# Fitting a helical minibinder to a LytTR-type domain

How can a pair of helices grip a surface that mixes exposed hydrocarbon with hydroxyls, backbone groups and charged side chains? Covering hydrocarbon releases water, but every polar group buried along the way needs a new partner. Here that problem was posed by an HTH LytTR-type domain-containing protein from Paenibacillus, and the binder was a 64-residue minibinder.

Target: MKEISVTRKINGEGLGPLEINHILFLEYDRAINRILVHTKTEIFYTVGTLVYWVEMLNNNGYNFARADRNGVINLSKVEVMDQRFYRGYFEAGMNGKFCPFAKEKFNLLVKELNCVVLT

Starting binder: MEEEEDEDLDLEEQIENLKEFMELIMEELKKAVESGNEEEVRSGINFLLKAFDALLYLEAKLAA

Predicted complex (target, then binder):
């Protein structure tokens, strides 16, 4: 499995494939009841739960983890782990999107990664 | 420490939301079939298969 099906809009319009290797993190948005699928520059939408997606993706050889109760991060895309604010960045310059962590999740997961850690 | 329970507490709402979004996707799939858009048809079918998997998962959690 190299792709998942997503929509470009909350209402289901814009059906299409998205490469899993372009996914930085997933986020559940309770206001709209959608899972937001974050790439570097875009947001797409899908259904299910964060628990379902972590299990599905990892059973297919990817490395995703719960970062907090509303987020799932693609650990293979993390470039910087910022311990000061419990954030994962996906570019070395810490530009662009980041995924927040619960403190306990950050401390556990930072041990598993081979990336820059700011303290 | 009970982050999975936050999602569990919303199970009935998540199931209803999933069903509602599946209806929207079925309508988009119908439009894709009528227009002959093969990529959208494949994406819609695959989306619905994953949505059914997620529905079965949530319903099993609700019954447990």
């Amino acid at each position: 499995m190299k792709e998942i099906s997503v929509t470009r809009k909350i209402n289901g319009e814009g059906l299409g494939p998205l490469e899993i290797n372009h996914i930085l993190f997933l986020e559940y948005d309770r206001a709209i009841n959608r899972i937001l699928v974050h790439t570097k520059t875009e947001i797409f939408y899908t259904v299910g739960t964060l628990v379902y997606w972590v299990e599905m993706l990892n059973n297919n050889g990817y490395n995703f983890a719960r970062a907090d109760r509303n987020g799932v991060i693609n650990l293979s895309k993390v470039e910087v782990m910022d311990q000061r604010f419990y954030r994962g960045y996906f570019e070395a310059g810490m530009n662009g999107k980041f995924c927040p962590f619960a403190k306990e999740k950050f401390n556990l997961l930072v041990k598993e990664l081979n990336c820059v850690v700011l303290t | 420490m009970e982050e999975e329970e936050d999602e569990d507490l919303d199970l009935e709402e998540q199931i209803e939301n999933l069903k509602e979004f599946m209806e929207l996707i079925m309508e988009e799939l119908k439009k894709a079939v009528e227009s002959g858009n093969e990529e959208e048809v494949r994406s819609g079918i695959n989306f619905l298969l994953k949505a059914f998997d997620a529905l079965l998962y949530l319903e099993a959690k609700l019954a447990a």

All structures and binding effects described here were computed, not measured. Each round mutated the baseline, the best binder so far, and was judged against it.

## Round 1

L24F and A54F enlarged binder residues that touched the target's Asn11 and Tyr52, respectively. With both introduced, the predicted verdict was impaired binding.

Phe24 kept its neighbour and Phe54 reached additional target residues, but binder Asp53 lost Tyr52. The extra bulk may have disturbed the fit.

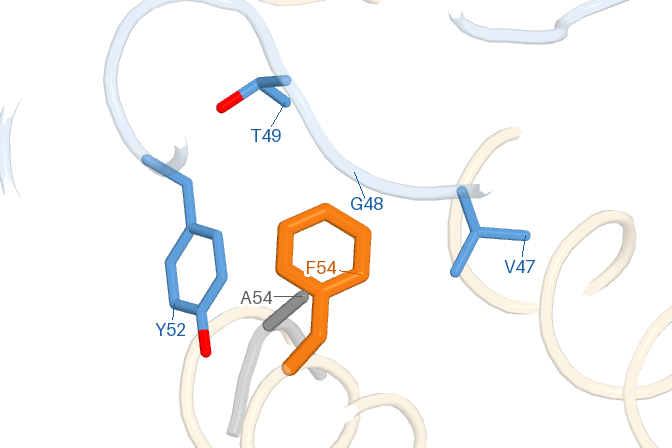
A54F beside target Val47, Gly48, Thr49 and Tyr52, with the old side chain gray, the new one orange and target residues blue. The close-ups each come from a single predicted structure, whose polar contacts are dashed; some don't hold up in repeat predictions, and the text doesn't count them.

## Round 2

E3D, D6Y, D8Q and L58H came together. Glu3 and Asp8 had no steady partners, Asp6 paired with target Arg69, and Leu58 touched target Thr49. The mutations left a binder predicted to be stronger, which became the baseline.

Tyr6 lay against Arg69, while His58 hydrogen-bonded to Thr49 and reached target Val51. Binder Glu13 also gained a salt bridge to target Arg30. These polar pairings plausibly helped, though no mutation was isolated.

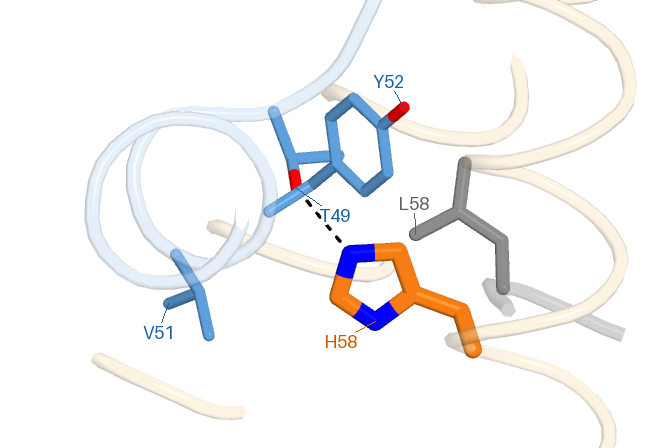
L58H with target Thr49, Val51 and Tyr52.

## Round 3

E5D changed a residue without steady contacts, S43H one touching target Ser5, Leu15 and Gly16, and K50Q one lying against target Trp53 and Met56. Predicted affinity improved, and all three were carried forward.

His43 extended to target Pro17, and Gln50 hydrogen-bonded to the Ser5 backbone and target Thr46. An amide can both donate and accept hydrogen bonds, which may suit this exposed strand.

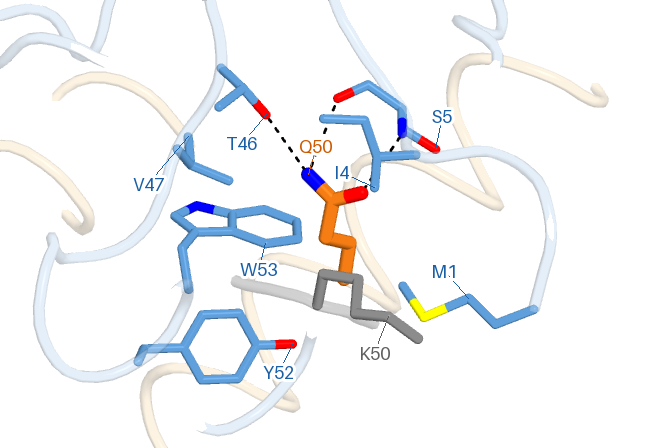
K50Q with target Ser5, Thr46 and Trp53.

## Round 4

E7W replaced the partner of target Arg66, and F21Q a ring touching target Gly12, Arg34, Thr46 and Val47. This binder was a far weaker predicted hit than the baseline.

Gln21 found hydrogen bonds to target Asn33 and Gly48, but Trp7 only grazed Arg66 and binder Asp10 lost its salt bridges. The new bonds apparently could not repay the lost ring and charge pairs.

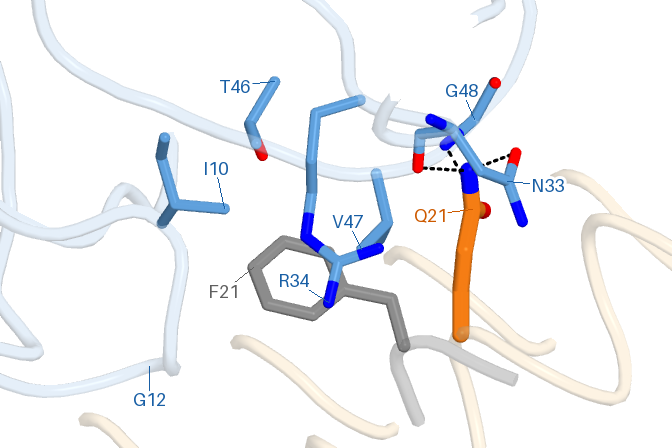
F21Q with target Asn33, Val47 and Gly48.

## Round 5

Q50M removed the amide bonded to target Ser5 and Thr46, while A54I enlarged a neighbour of target Tyr52. The computed verdict was essentially no change, so the baseline stayed.

Met50 still touched target Ser5 and Trp53, and Ile54 added target Val47 and Gly48. Better nonpolar packing may have offset the missing hydrogen bonds.

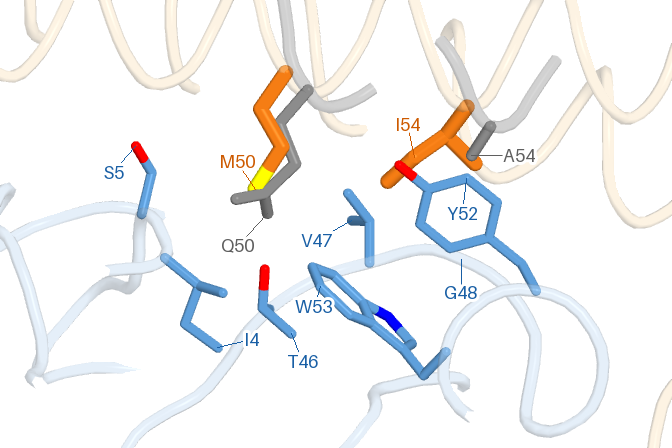
Q50M and A54I with target Ser5, Val47, Tyr52 and Trp53.

## Round 6

Q14N shortened a residue bonded to the target's Leu50 backbone, and I25L altered one touching target Gly12 and Leu15. F47K replaced a ring nestled among target Ser5, Val6, Thr7, Leu15, Thr46 and Val47. Together they left a weaker binder in the prediction.

The pose shifted, Leu25 kept only Leu15, and Asn14 and Lys47 made just glancing contact. Lysine's charge probably suited the ring's largely nonpolar site poorly.

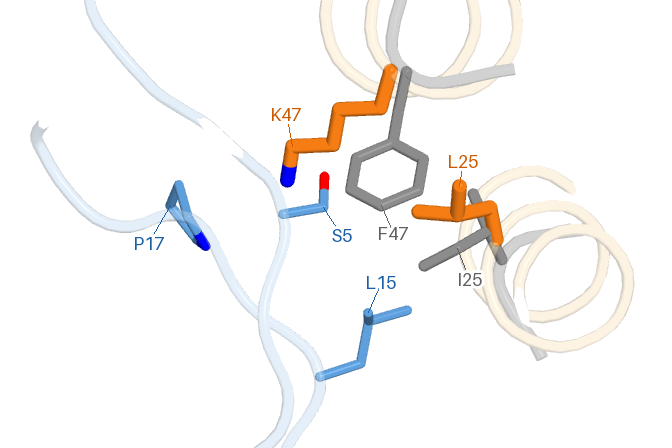
F47K and I25L near target Ser5, Leu15 and Pro17, with the old binder laid onto the new pose.

## Round 7

E13V removed the partner of target Arg30, while F21Y and F47E changed the two rings flanking target Val47. Modelled affinity fell sharply.

Val13 hardly engaged, Tyr21 touched only target Thr7 and Val47, and Glu47 bonded to the target's Val6 backbone but lost Thr46 and Val47. Burying a carboxylate was probably costly, although the other mutations may share the blame.

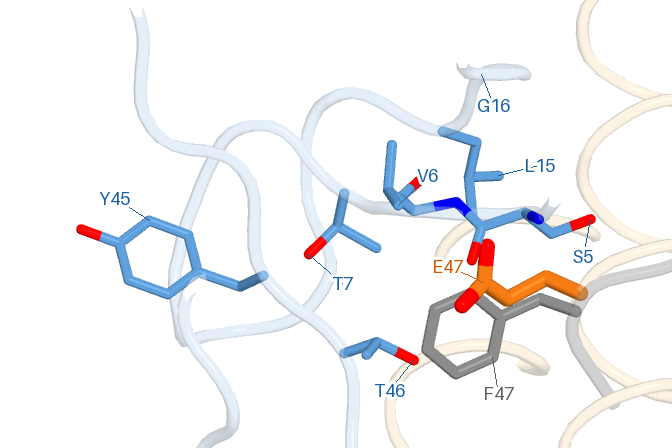
F47E with target Ser5, Val6 and Leu15.

## Round 8

I25W enlarged the residue beside target Gly12 and Leu15, and F47V shrank the ring spanning Leu15 to Val47 on the target. The resulting hit was predicted to be much weaker than the baseline.

Trp25 gained no partners, and Val47 of the binder reached only target Ser5. Valine is hydrophobic but was presumably too short for this site.

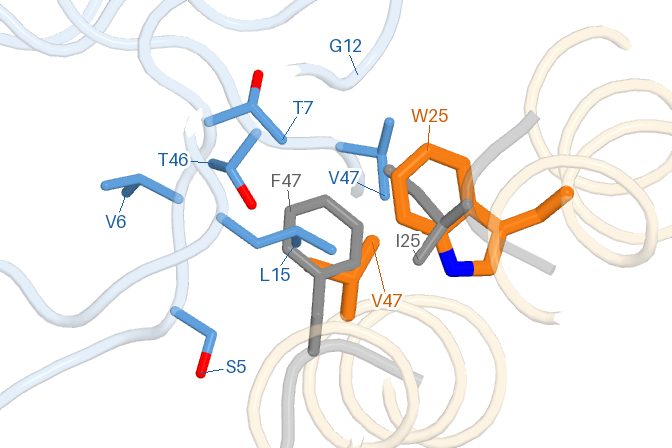
F47V and I25W with target Ser5, Gly12 and Leu15.

## Round 9

E7R and D10N removed acids paired with target Arg66 and with target Arg30 and Arg69, respectively; L24M changed the neighbour of target Asn11. With these introduced, binding was predicted to suffer.

Met24 kept its contact, but Arg7 merely brushed target Val51 and Asn10 had no steady partner. This arginine-rich patch seemed to prefer negative charge.

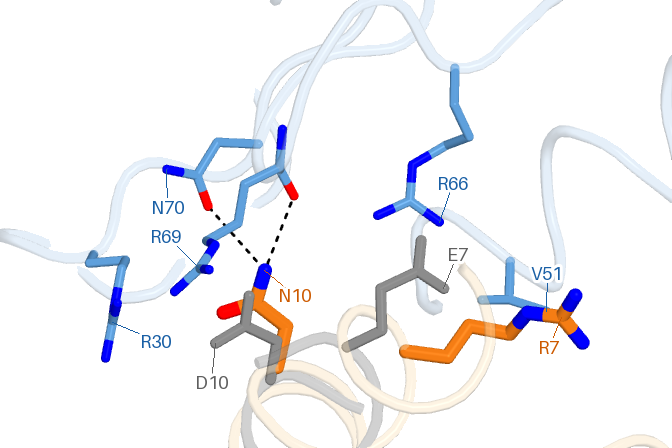
E7R and D10N with target Arg30, Arg66 and Arg69.

## Round 10

Q14W, F47E and Q50I replaced, respectively, the bond to the target's Leu50 backbone, the ring against target Leu15 and Val47, and the bonds to target Ser5 and Thr46. They left a much weaker predicted binder.

In a shifted pose, Trp14 spread across target Tyr28 and Thr49, Glu47 held only Ser5, and Ile50 only target Met1. Placing charge on the nonpolar site and hydrocarbon by the polar strand probably mismatched both.

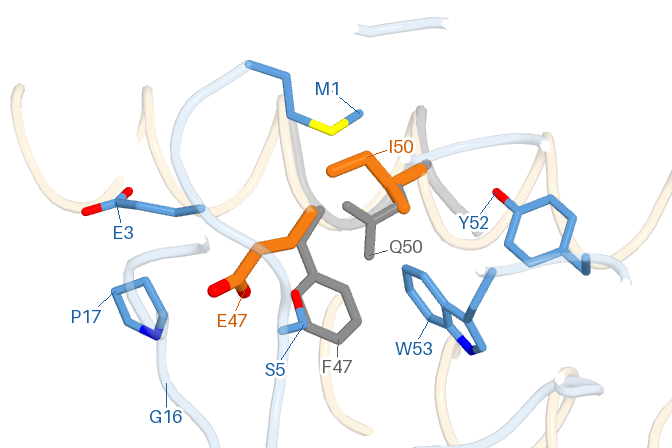
F47E and Q50I near target Met1 and Ser5, with the old binder laid onto the new pose.

## Round 11

D10G removed the partner of target Arg30 and Arg69, and F21E replaced the ring against target Arg34, Thr46 and Val47. Computed affinity was greatly reduced.

Gly10 made no lasting contact. Glu21 formed a salt bridge with Arg34 but lost Thr46, suggesting that a new charge pair was poor compensation. Glycine may also have loosened the helix.

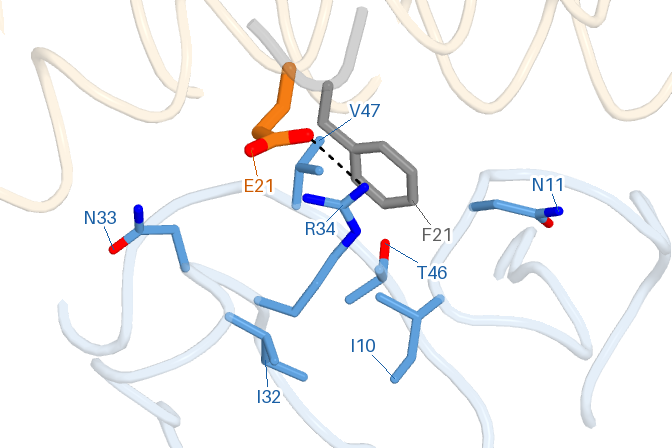
F21E with target Arg34, Thr46 and Val47.

## Round 12

L24R, Q50D and A51P changed residues touching target Asn11, Ser5 and Val47, respectively, and K61R one without a steady partner. This was a far weaker hit in the prediction.

No reliable pose emerged, so contacts could not explain the result. Proline, lacking a backbone NH, may have disrupted the second helix.

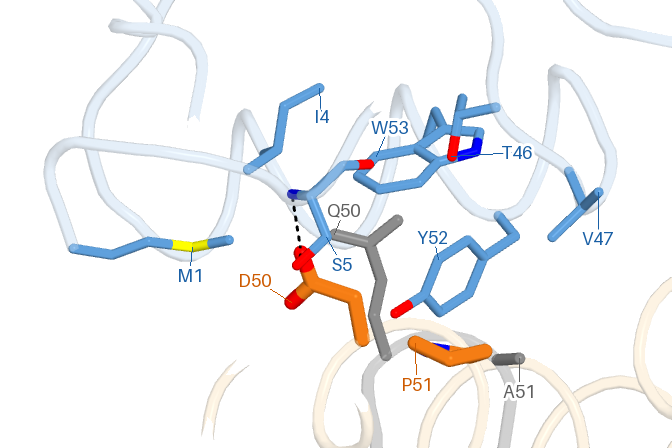
Q50D and A51P with target Ser5, Thr46 and Val47.

## Round 13

Y6K replaced the ring against target Arg69, and F47M the ring among target Ser5, Val6, Thr7, Leu15, Thr46 and Val47. The predicted verdict was improvement, and this became the baseline.

Met47 kept all those side-chain neighbours except Thr7, while binder His43 and Asn46 gained hydrogen bonds to Ser5. Flexible methionine may have let the helix settle against the strand. Lys6 sat near the like-charged Arg69, so its contacts suggested no obvious benefit.

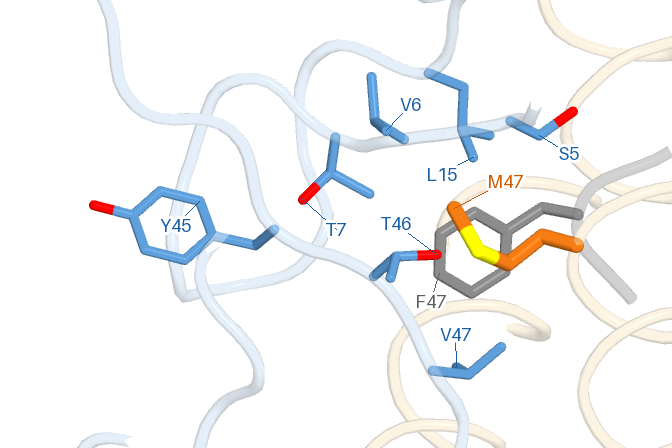
F47M with target Ser5, Val6, Leu15, Thr46 and Val47.

## Round 14

F21L shrank the ring now also touching target Tyr45, and M47F restored phenylalanine beside target Leu15. N46A and D53F removed hydrogen bonds to target Ser5 and Tyr52. The set left a binder expected to be weaker.

Leu21 kept only target Arg34 and Val47, Ala46 and Phe53 scarcely engaged, and binder His43 lost Ser5. Phe47 regained target Thr7, apparently too little to compensate.

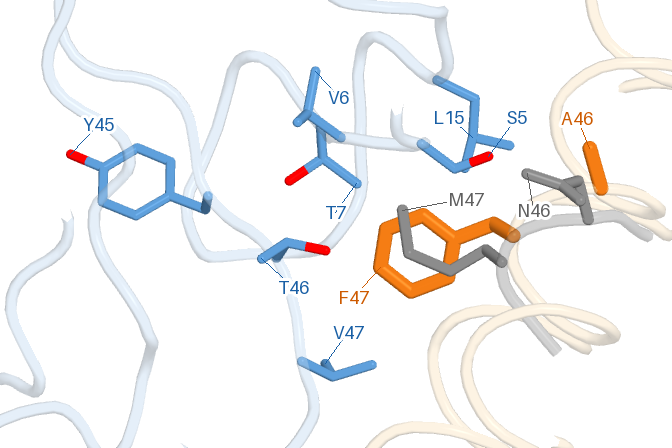
M47F and N46A with target Ser5, Thr7 and Leu15.

## Round 15

D10P and F21M replaced the partners of target Arg30 and Arg34. G44N changed a residue grazing target Leu15, and Q50R the amide bonded to target Ser5. Predicted affinity dropped steeply.

The pose moved, Pro10 lost its contacts, Met21 lost target Tyr45 and Thr46, and Arg50 turned toward target Tyr52. Asn44 remained marginal. Several anchors vanished together, and proline may have distorted the first helix.

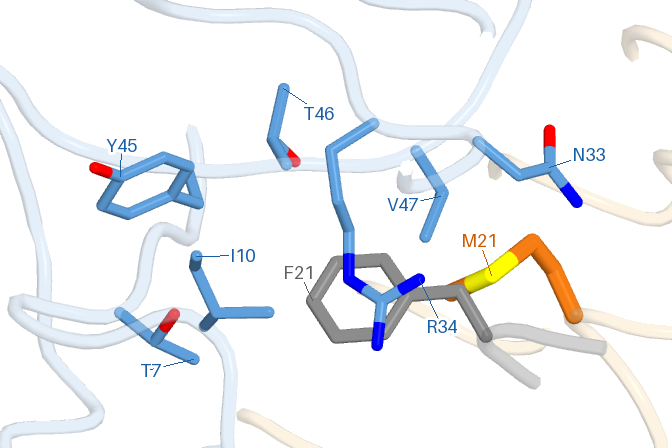
F21M with target Asn33, Arg34 and Val47.

## Round 16

N46A removed a hydrogen bond to target Ser5, and Y57F took the hydroxyl from a ring touching target Val51, Tyr52 and Glu55. The predicted hit was comparable to the baseline, which was retained.

Phe57 kept the same neighbours, while Ala46 only skimmed Ser5. Both polar groups appeared dispensable, suggesting that the decline in round 14 came mainly from its other mutations.

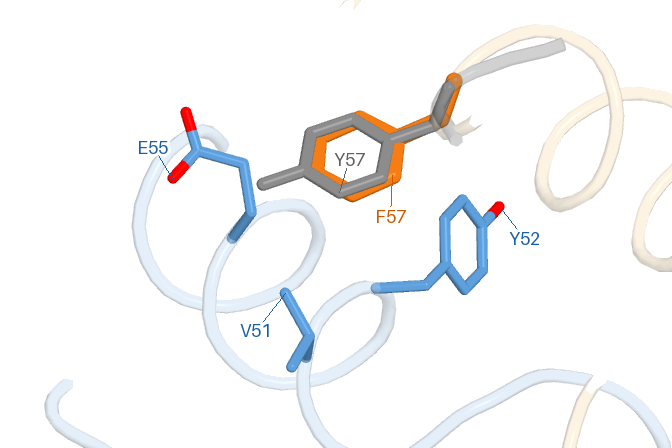
Y57F with target Val51, Tyr52 and Glu55.

## Round 17

F21L again shrank the ring by target Tyr45 and Thr46, Q50L removed the bonds to target Ser5 and Thr46, and A54W enlarged the neighbour of target Tyr52. With these introduced, the modelled verdict was severe impairment.

Leu21 covered less, Leu50 touched only Tyr52, and Trp54 moved to target Gly48 and Thr49. Since isoleucine had been tolerated at position 54, large rings may have exceeded the available room.

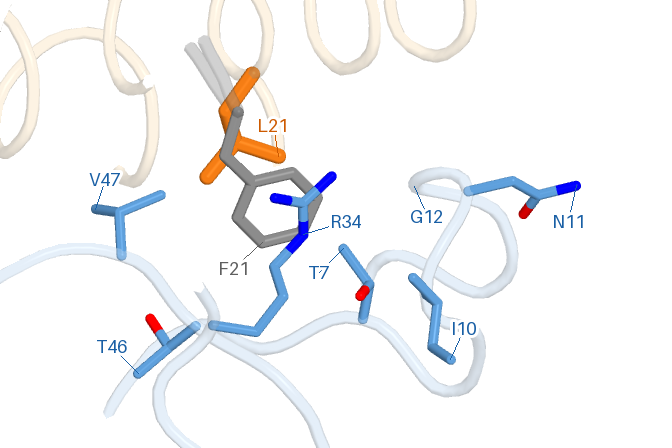
F21L with target Arg34, Thr46 and Val47.

## Round 18

L18H changed a residue against target Val47 and Gly48, and E28L one near target Gly12 and Glu13. M47S shortened the side chain spanning target Leu15 and Val47, and D53N altered the partner of target Tyr52. They left a binder predicted to be far weaker.

His18 kept its neighbours and Leu28 escaped Glu13's like charge, but Asn53 lost its hydrogen bond and Ser47 reached only Leu15. Serine probably left the nonpolar site underfilled.

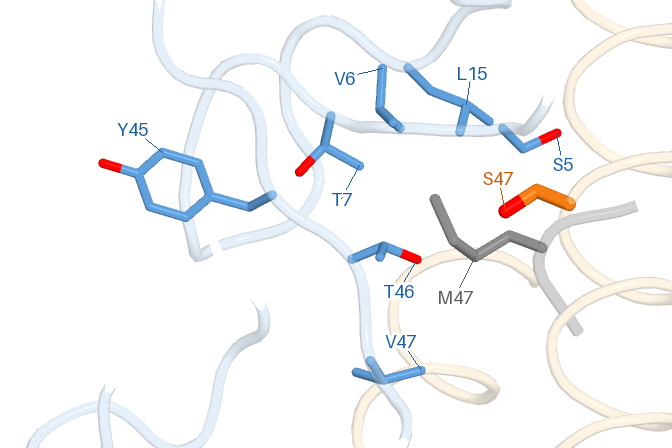
M47S with target Leu15, Thr46 and Val47.

## What the target wants

The best design came from round 13 and included the mutations of rounds 2 and 3. It had a confidently modelled interface and far better predicted binding than the start.

Final binder: MEDEDKEQLDLEEQIENLKEFMELIMEELKKAVESGNEEEVRHGINMLLQAFDALLYHEAKLAA

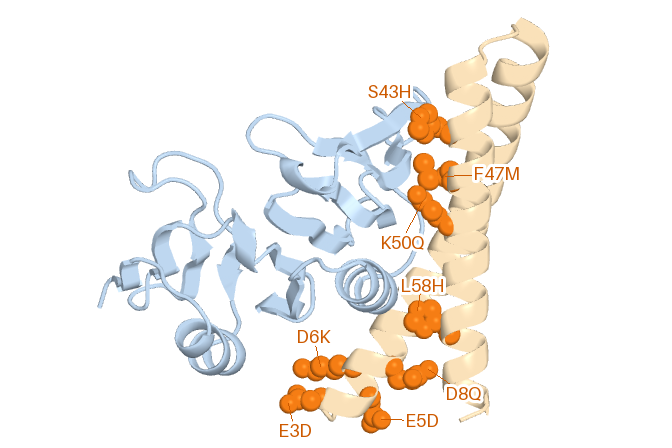
The final complex, with the target pale blue, the binder pale orange and side chains differing from the start as orange spheres.

Because mutations came in groups, these preferences are inferences. The predictions favored a hydrophobic centre around target Leu15, Thr46 and Val47, covered by binder Phe21 and a long or aromatic nonpolar residue at position 47, with methionine in the best design. Every variant replacing Phe21 fared worse, as did those with charged or short residues at 47.

Around that centre, they favored binder acids Glu7, Asp10 and Glu13 facing target Arg66, Arg69 and Arg30. Binder Gln14, His43, Gln50 and His58 supplied hydrogen bonds, although methionine at 50 was tolerated alongside Ile54, and the polar groups of Asn46 and Tyr57 seemed optional. They disfavored large rings at position 54, prolines within the helices, and trading the central hydrophobic contacts for new polar ones.